Scientist: The starting design is a minibinder of 87 residues, and its sequence is: MEELIKEVKELIKQVEKGMKSYKKRLKKAKKKLKKAGGDSDENIVIIAMLEYILKYDKIFLKQLKKYLKELKKLNKKEKKKKKKKKK
The target is the RNA polymerase sigma-70 factor from Micromonosporaceae, perhaps one domain of it, a protein that helps the polymerase find promoters: MPDDELRDFVRVRYLDLLRMAYLLTGSWPGAEDLVQSVLVKVMGRWSRIDDPMAYLRRAMVNQQSSVWHRLRAEVLTARLPERPVAGDVSEEAAQRDELMRALATLPPRTRAVVVLRYWEDLSEAETAQILGCSVGAVKSQGSRGLAQLRTALRPRKTFVGGPSDGR

The two are predicted to dock like this:
């Protein structure tokens, strides 16, 4: 019964977790490792968790590499074609990705703030609660992270009087 | 085999649902950016993240649909083999 609820939750939410983990780690293998690690933590505490997504978000932000345990997510990945990084999406393509490169330049806490606030669409208060810091810290790190990412994502040269404005 | 087909169908559904949600968010962020005259670091970053993930989700969805086709063909072959073996 608890196993059935967890299995249904994983079935529904796995991709959401994987996408967040990818933005945090910068690699699809790293993201899969992260998700599997935190799902193991949830498995031992399932009945005590009121909000599994909040718990998992916190766990992913705080997670270091840990021992792998078998879970439905791992069985699911064993039965799928290779994840989207299979061959075609080469490491060279991933290295040329301006967004992921920019995210990699952020300090881990700042990156976590940006991902929670703007990808997960959480409030500053919700983000502060997950990170165990003040709302002021979330505000300042978010602002710094956005500015840094904006600069990295702007490929434009700074000149004036150019005839074209071809956006 | 049938269990795997079911799991792949469910995963396709989840990818499609997520992509639909991301496209909605993308539209909203683009509108907000236009209203701000292009001057919104928040919406620039949101758009970049959504476009990036949507690009990968499109590729993944294509791969899953191909895989589902292959699984269905294999399942048909298995059913024909079982019929042939039964006398």
């Amino acid at each position: 019964m608890p196993d059935d609820e967890l299995r249904d939750f994983v079935r529904v939410r796995y991709l959401d977790l994987l996408r967040m983990a990818y933005l945090l780690t910068g690699s699809w293998p790293g993201a899969e490792d992260l998700v599997q690690s935190v799902l193991v933590k949830v498995m031992g505490r399932w009945s005590r968790i009121d909000d599994p997504m909040a718990y998992l978000r916190r766990a992913m932000v705080n997670q270091q590499s840990s021992v792998w345990h078998r879970l439905r997510a791992e069985v699911l990945t064993a039965r799928l074609p290779e994840r989207p990084v299979a061959g075609d999406v080469s490491e060279e393509a991933a290295q040329r990705d301006e967004l992921m490169r920019a995210l990699a330049t952020l300090p881990p806490r700042t990156r976590a703030v940006v991902v929670l606030r703007y990808w997960e669409d959480l409030s500053e208060a919700e983000t502060a609660q997950i990170l165990g810091c003040s709302v002021g810290a979330v505000k300042s790190q978010g602002s710094r992270g956005l500015a840094q990412l904006r600069t990295a994502l702007r490929p434009r040269k700074t000149f004036v009087g150019g005839p074209s404005d071809g956006r | 085999m049938e269990e795997l087909i079911k799991e792949v169908k469910e995963l396709i559904k989840q990818v499609e649902k997520g992509m639909k949600s991301y496209k909605k968010r993308l539209k909203k962020a683009k509108k907000k950016l236009k209203k701000a005259g292009g001057d919104s670091d928040e919406n620039i970053v949101i758009i970049a993240m959504l476009e990036y993930i949507l690009k990968y989700d499109k590729i993944f969805l294509k791969q899953l649909k191909k895989y589902l086709k292959e699984l269905k063909k294999l399942n048909k072959k298995e059913k024909k083999k079982k019929k042939k073996k039964k006398k």
How does the design sit?

Colleague: In the model, two binder helices lie against the target. On helix 1, Q14 hydrogen-bonds to the backbone of the target's R11, and Y22 and R25 reach the W119 region. Helix 2 does more: D41 pairs with the target's R150, M49 sits among L99, Y118 and W119, and the far end reaches P84 and P81. Nothing here has been measured in the lab; the structures and all the effects are computed. Each set of mutations is made on the baseline, the best predicted design so far.

Scientist: Take I46->T + I59->A + F60->Y. In the baseline, I46 rests on the target's Y118, I59 grazes V89 and F60 covers P84. What happens?

Colleague: The design is a poorer predicted binder, so the baseline stays. T46 only grazes the target's Y118 and A59 holds nothing steadily, while Y60 keeps P84 and adds R83. The likely cost is the loss of greasy surface at 46 and 59, though the three mutations aren't separated.

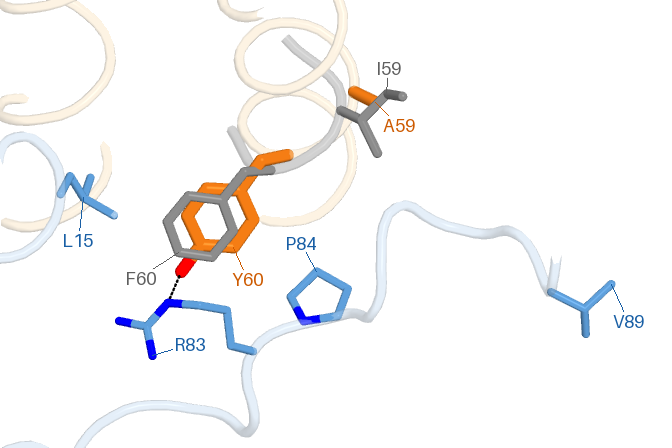
F60->Y and I59->A near the target's L15, R83, P84 and V89, with the old side chains gray, the new ones orange and the target's residues blue. Throughout, dashed lines are the polar contacts of just the one model drawn; only those that persist from model to model count as bonds in the text.

Scientist: Next, Q14->L + Y22->V + Y56->N. Q14 has its hydrogen bond to the backbone of the target's R11, Y22 bonds to R19 and lies on R19 and W119, and Y56 rests on W28 and V89.

Colleague: This one is a far poorer predicted binder, and the baseline is unchanged. The model doesn't settle on a placement, so there are no new contacts to read. Together the mutations remove two aromatic rings and a hydrogen-bonding side chain, which may be too much at once; which loss matters most is unclear.

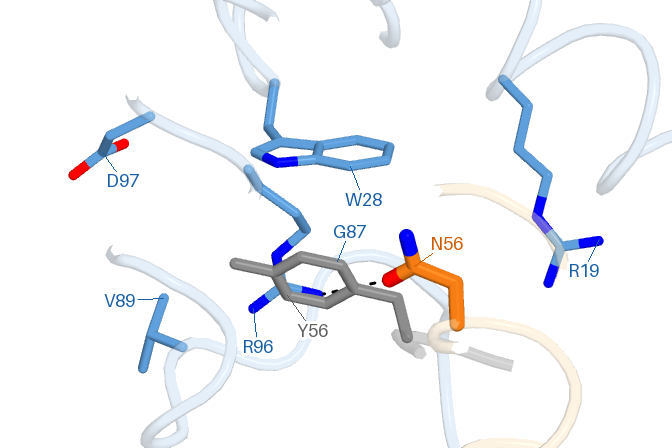
Y56->N, with the target's R19, W28, G87, V89, R96 and D97.

Scientist: And E7->T + S40->D + A48->P? E7 has no steady contact, S40 is just within reach of the target's R150, and A48 lightly meets L99 and L153.

Colleague: Again a far poorer predicted binder, with no trustworthy placement, and the baseline holds. The suspect is P48: proline tends to break a helix, and this one falls inside helix 2, which carries much of the interface.

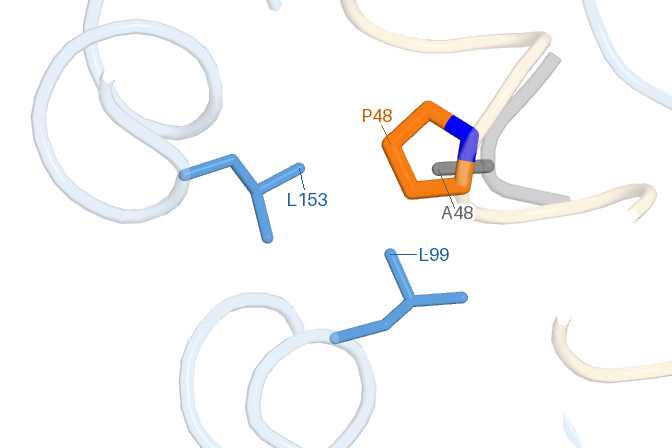
A48->P, with the target's L99 and L153.

Scientist: Now E10->K + Q14->E + E42->P. E10 lies against the target's R11, Q14 bonds to that residue's backbone, and E42 touches Y118.

Colleague: It is a poorer predicted binder, and the baseline stays. K10 has no steady contact and E14 only skims the target's L15, while P42 still meets Y118. I53 gains W28, and Y56 gains A93 and a hydrogen bond to the backbone of A94, but those don't make up the difference. One plausible cost is at 10, where a positive lysine replaces an acid beside a positive arginine.

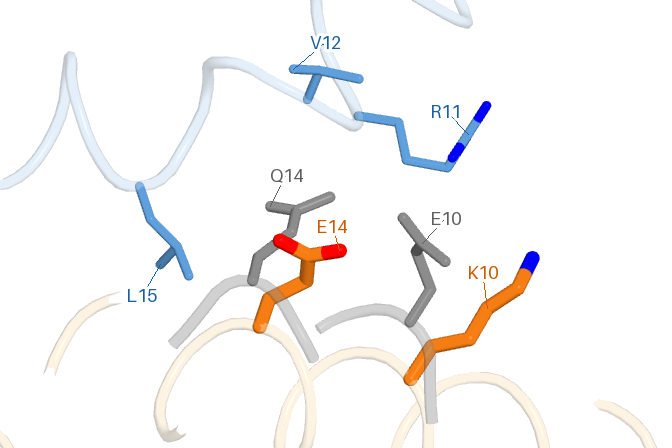
Q14->E and E10->K, with the target's R11, V12 and L15.

Scientist: What about E7->D + Q14->Y + M49->K? E7 is free of the target, Q14 holds the backbone of the target's R11, and M49 nestles among L99, Y118 and W119.

Colleague: A far poorer predicted binder, so nothing is carried forward. The placement is too uncertain to give contacts. K49 is the likeliest culprit, since it puts a charge where the surroundings are mostly greasy and aromatic.

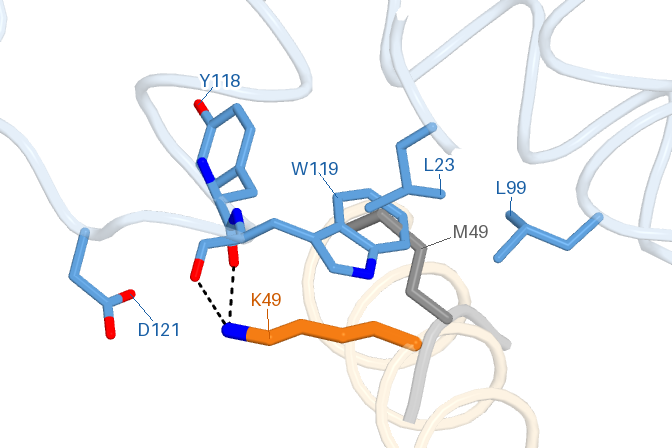
M49->K, with the target's L23, L99, Y118, W119 and D121.

Scientist: Then E10->G + M49->G + F60->T, where E10 lies on the target's R11, M49 fills the same greasy site and F60 covers P84.

Colleague: The baseline survives this too, because the design is a far poorer predicted binder. The pose shifts. G10 touches nothing steadily, G49 only skims the target's L99 and W119, and T60 ends up lightly against L15. Q14 loses its hydrogen bond, Y22 loses W119 and I46 loses Y118. R25 gains D121, and V45 gains W119, including a hydrogen bond from its own backbone. Glycine has no side chain to fill the site at 49, which may be why the pose slips.

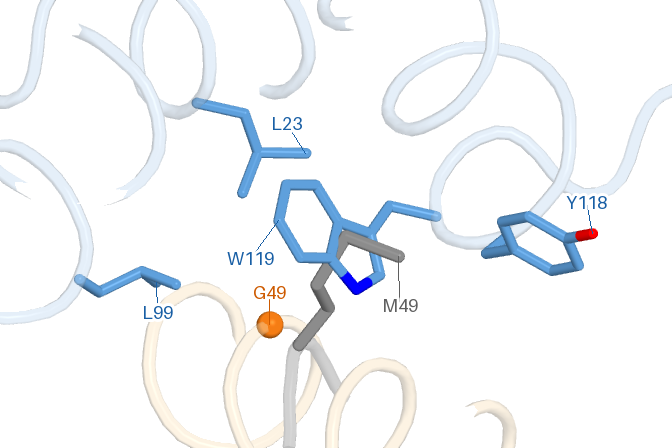
M49->G, with the target's L23, L99, Y118 and W119.

Scientist: Consider E10->K + Y52->F + Y67->F. E10 is on the target's R11, Y52 bonds to Y22 and D97 and also lies against L99 and M100, and Y67 covers P81.

Colleague: That is a far poorer predicted binder, and the baseline stays. The model gives no dependable placement. Both phenylalanines differ from tyrosine only by a lost hydroxyl, so the size of the drop is not explained by anything visible here.

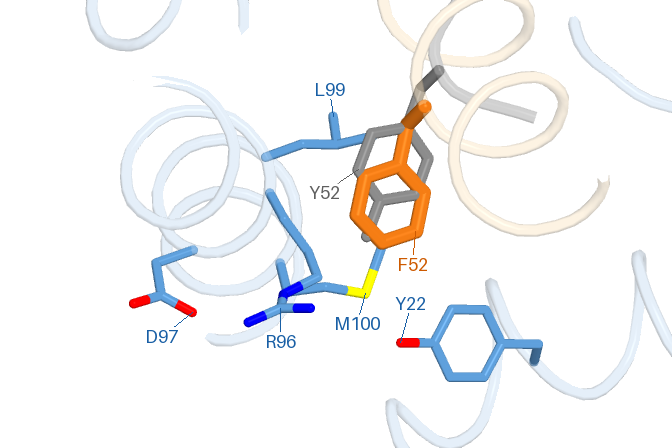
Y52->F, with the target's Y22, R96, D97, L99 and M100.

Scientist: Y52->F comes again with different partners: Y52->F + F60->W + Y67->W. The old contacts are the target's Y22, D97, L99 and M100 for Y52, P84 for F60, and P81 for Y67.

Colleague: With these partners the result is a poorer predicted binder, so the baseline is kept. F52 still lies on the target's Y22, L99 and M100 but loses D97 and both hydrogen bonds. W60 keeps P84 and adds L15, whereas W67 loses P81. That last loss may contribute, but the mutations can't be told apart.

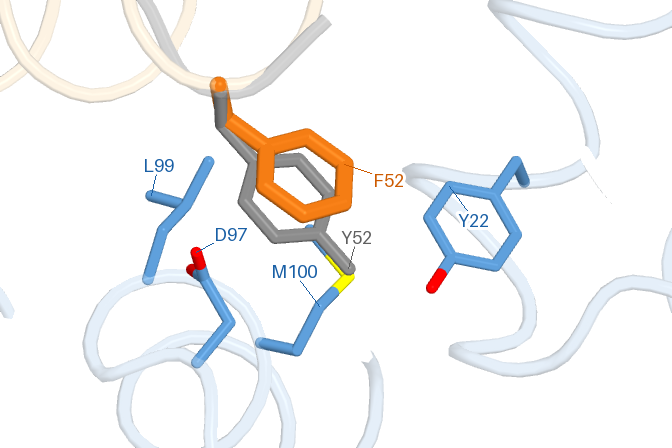
Y52->F, with the target's Y22, D97, L99 and M100.

Scientist: Y22->N + Y56->D + Y67->F is next. Y22 works on the target's R19 and W119, Y56 on W28 and V89, and Y67 on P81.

Colleague: A far poorer predicted binder; the baseline stands. No placement is reliable enough to describe. Asparagine at 22 is small and polar, a weak match for the target's W119, so it is a reasonable suspect, but D56 and F67 aren't cleared.

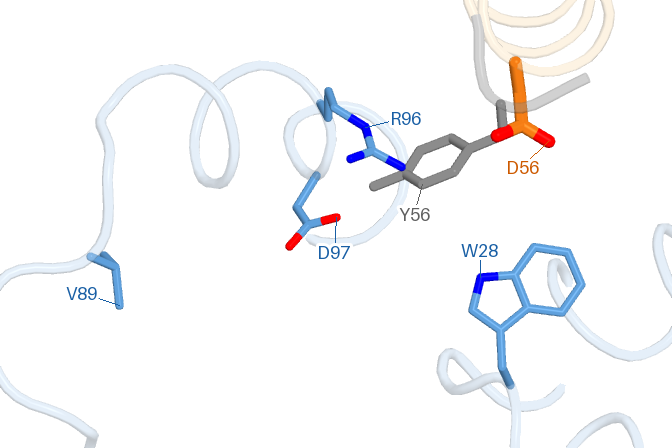
Y56->D, with the target's W28, V89, R96 and D97.

Scientist: How about G18->W + Y52->K + I59->L? G18 touches nothing steadily, Y52 has its contacts with the target's Y22, D97, L99 and M100, and I59 grazes V89.

Colleague: The design is a poorer predicted binder, and the baseline remains. Yet W18 now lies on the target's D16 and R19, and K52 forms a salt bridge with D97 while keeping L99. A48 picks up L153, M49 picks up L23 and I53 picks up Y22. L59 has no steady contact. On contacts alone, this result is unexplained.

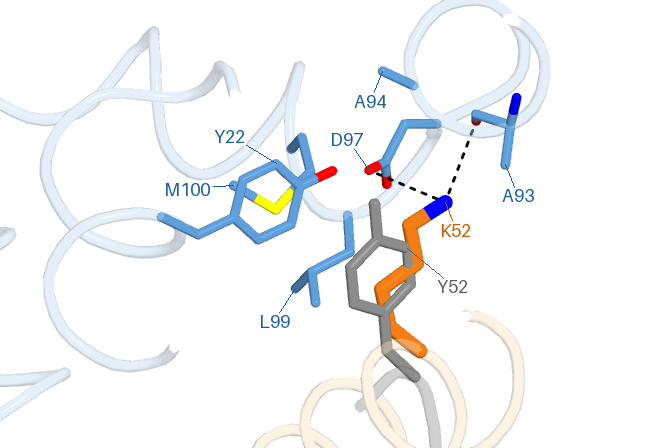
Y52->K, with the target's Y22, A93, A94, D97, L99 and M100.

Scientist: Now Q14->R + Y52->A + F60->Y. Q14 has the backbone hydrogen bond at the target's R11, Y52 the group around Y22 and D97, and F60 has P84.

Colleague: This is a better predicted binder, and it becomes the baseline with all three mutations. R14 keeps the hydrogen bond to the backbone of the target's R11 and also lies along R11 and V12, despite the like charges. A52 only brushes L99, Y60 meets R83, V85 and V89, and M49 adds L23. The longer arginine's extra contact may help, but the credit can't be divided.

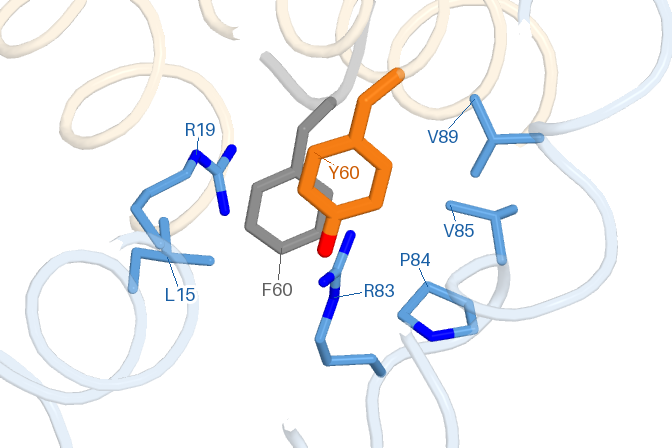
F60->Y, with the target's L15, R19, R83, P84, V85 and V89.

Scientist: On that baseline, E10->Q + R14->Y + Y22->L. E10 now just grazes the target's R11, R14 holds R11 and V12, and Y22 lies on W119.

Colleague: It is about an equal predicted binder, so the baseline isn't replaced. Q10 has no steady contact, Y14 keeps only the target's R11, and L11 loses L15. L22 covers both R19 and W119. Leucine is greasy enough to suit W119, which may offset the losses.

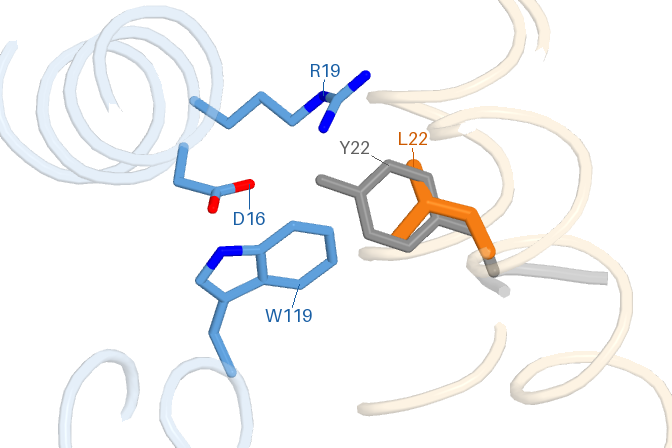
Y22->L, with the target's D16, R19 and W119.

Scientist: R14->Y returns with R14->Y + I44->T + A48->L. I44 rests on the target's R150, and A48 lightly meets L99 and L153.

Colleague: Here the design is a far poorer predicted binder, and the baseline stays. Y14 bonds to the backbone of the target's V12 and lies on V12 and L15, and L48 sits firmly on L99 and L153. T44 loses R150, and L11 loses L15. Since R14->Y made little difference in the previous set, suspicion shifts to 44 and 48, perhaps to threonine's smaller greasy surface, though the contacts don't explain so large a drop.

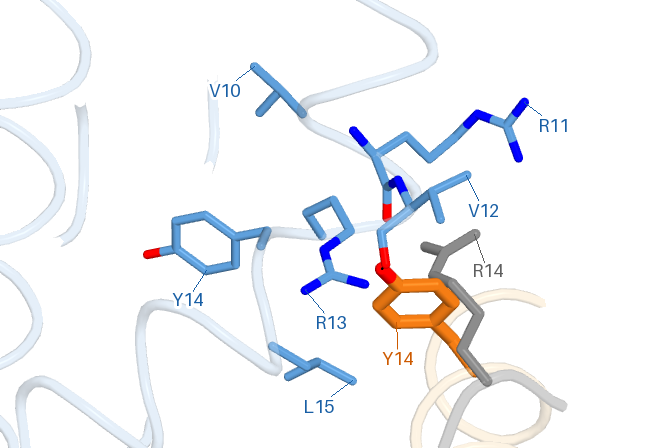
R14->Y, with the target's V10, R11, V12, R13, Y14 and L15.

Scientist: And M49->F + A52->S + I53->P? M49 sits among the target's L23, L99, Y118 and W119, A52 brushes L99, and I53 covers R19 and W119.

Colleague: A far poorer predicted binder, with no placement to trust, so the baseline holds. P53 is the prime suspect, as another proline within helix 2. Whether F49 would be tolerated alone stays open.

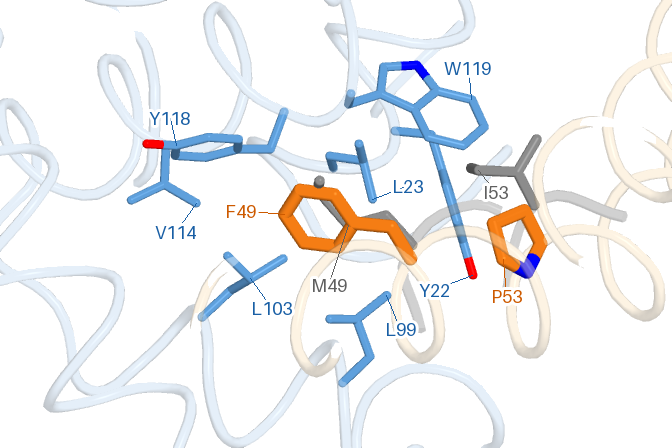
M49->F and I53->P, with the target's Y22, L23, L99, L103, V114, Y118 and W119.

Scientist: Try A52->M + Y56->D + Q63->L. A52 brushes the target's L99, Y56 lies on W28, R83 and V89 with a hydrogen bond to R83, and Q63 touches V89.

Colleague: It is a poorer predicted binder, and the baseline stays. The pose shifts. M52 gains the target's Y22, L99 and M100, D56 keeps W28 and hydrogen-bonds to it, and D39 forms a salt bridge with R150. L63 has no steady contact. The contacts don't single out a cause.

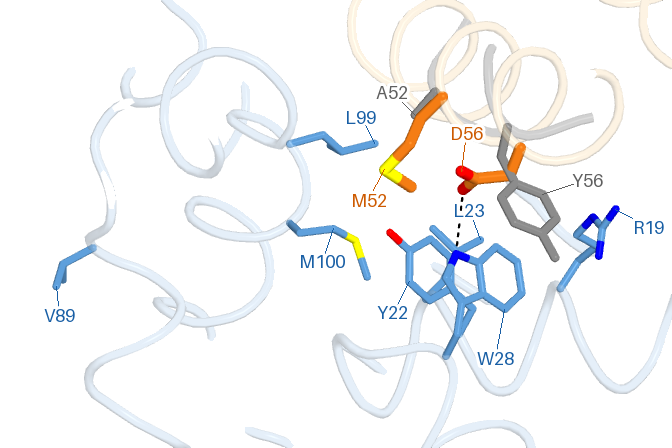
Y56->D and A52->M, with the target's R19, Y22, L23, W28, V89, L99 and M100.

Scientist: Y56->D appears again in K6->E + K55->F + Y56->D. K6 touches nothing steadily, K55 sits near the like-charged R96 of the target, and Y56 is as before.

Colleague: This design is a better predicted binder and becomes the baseline. F55 lies against the target's D88, E92, A93 and R96. D56 forms a salt bridge with R96 and hydrogen-bonds to Y22 and W28. The pose shifts, bringing E7 to R79 and D57 to R83 as salt bridges, and A52 onto R96. E6 still touches nothing. Replacing a positive charge near R96 and adding a negative one is the likely gain, shared between 55 and 56.

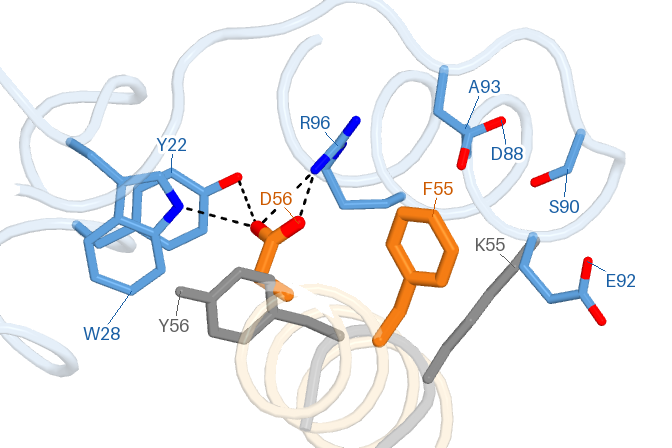
Y56->D and K55->F, with the target's Y22, W28, D88, S90, E92, A93 and R96.

Scientist: Which design is best overall, and what does it carry?

Colleague: That last one. It is a far better predicted binder than the starting design, and it carries K6->E, Q14->R, Y52->A, K55->F, Y56->D and F60->Y: MEELIEEVKELIKRVEKGMKSYKKRLKKAKKKLKKAGGDSDENIVIIAMLEAILFDDKIYLKQLKKYLKELKKLNKKEKKKKKKKKK

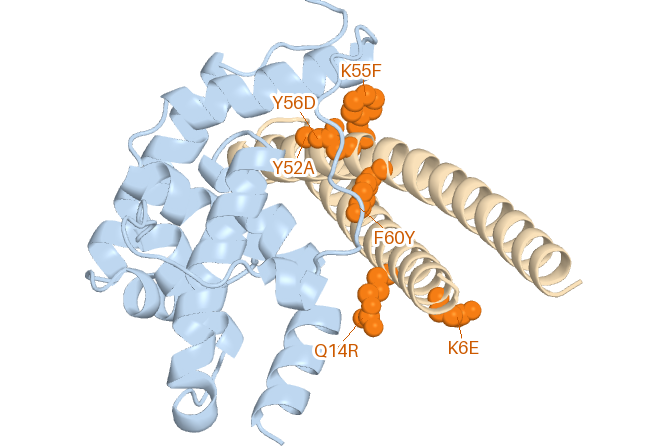
The whole final complex, with the target pale blue, the binder pale orange and the side chains that differ from the start as orange spheres.

Scientist: So what does this target want from a binder?

Colleague: The predictions favor a greasy centre on helix 2. M49 fills the site formed by the target's L23, L99, Y118 and W119, with I53 beside it, and lysine, glycine and phenylalanine at 49 all occur in far poorer sets. I44 and I46 also look best left greasy, and proline at 48 or 53 is best avoided.

Around that centre the target is rich in arginine, so acids suit it: D41 for R150, D57 for R19 and R83, E3 and E7 for R79, and D56 for R96. D56 is less certain, because it also appears in two poorer sets; it improves the prediction only alongside F55 and E6. Lysine at 10, near R11, is in two poorer sets, yet R14 works nearby, so like charge isn't always fatal.

At 22, a large greasy side chain looks right: tyrosine is kept and leucine is tolerated in one set, while valine and asparagine appear only in far poorer ones. Position 52 does well with a small alanine; the larger replacements there come in poorer sets, but so does serine. Tyrosine at 60 has mixed company, and Y67 on P81 is best kept. Most of these mutations were never tested alone, so these are leanings, not rules.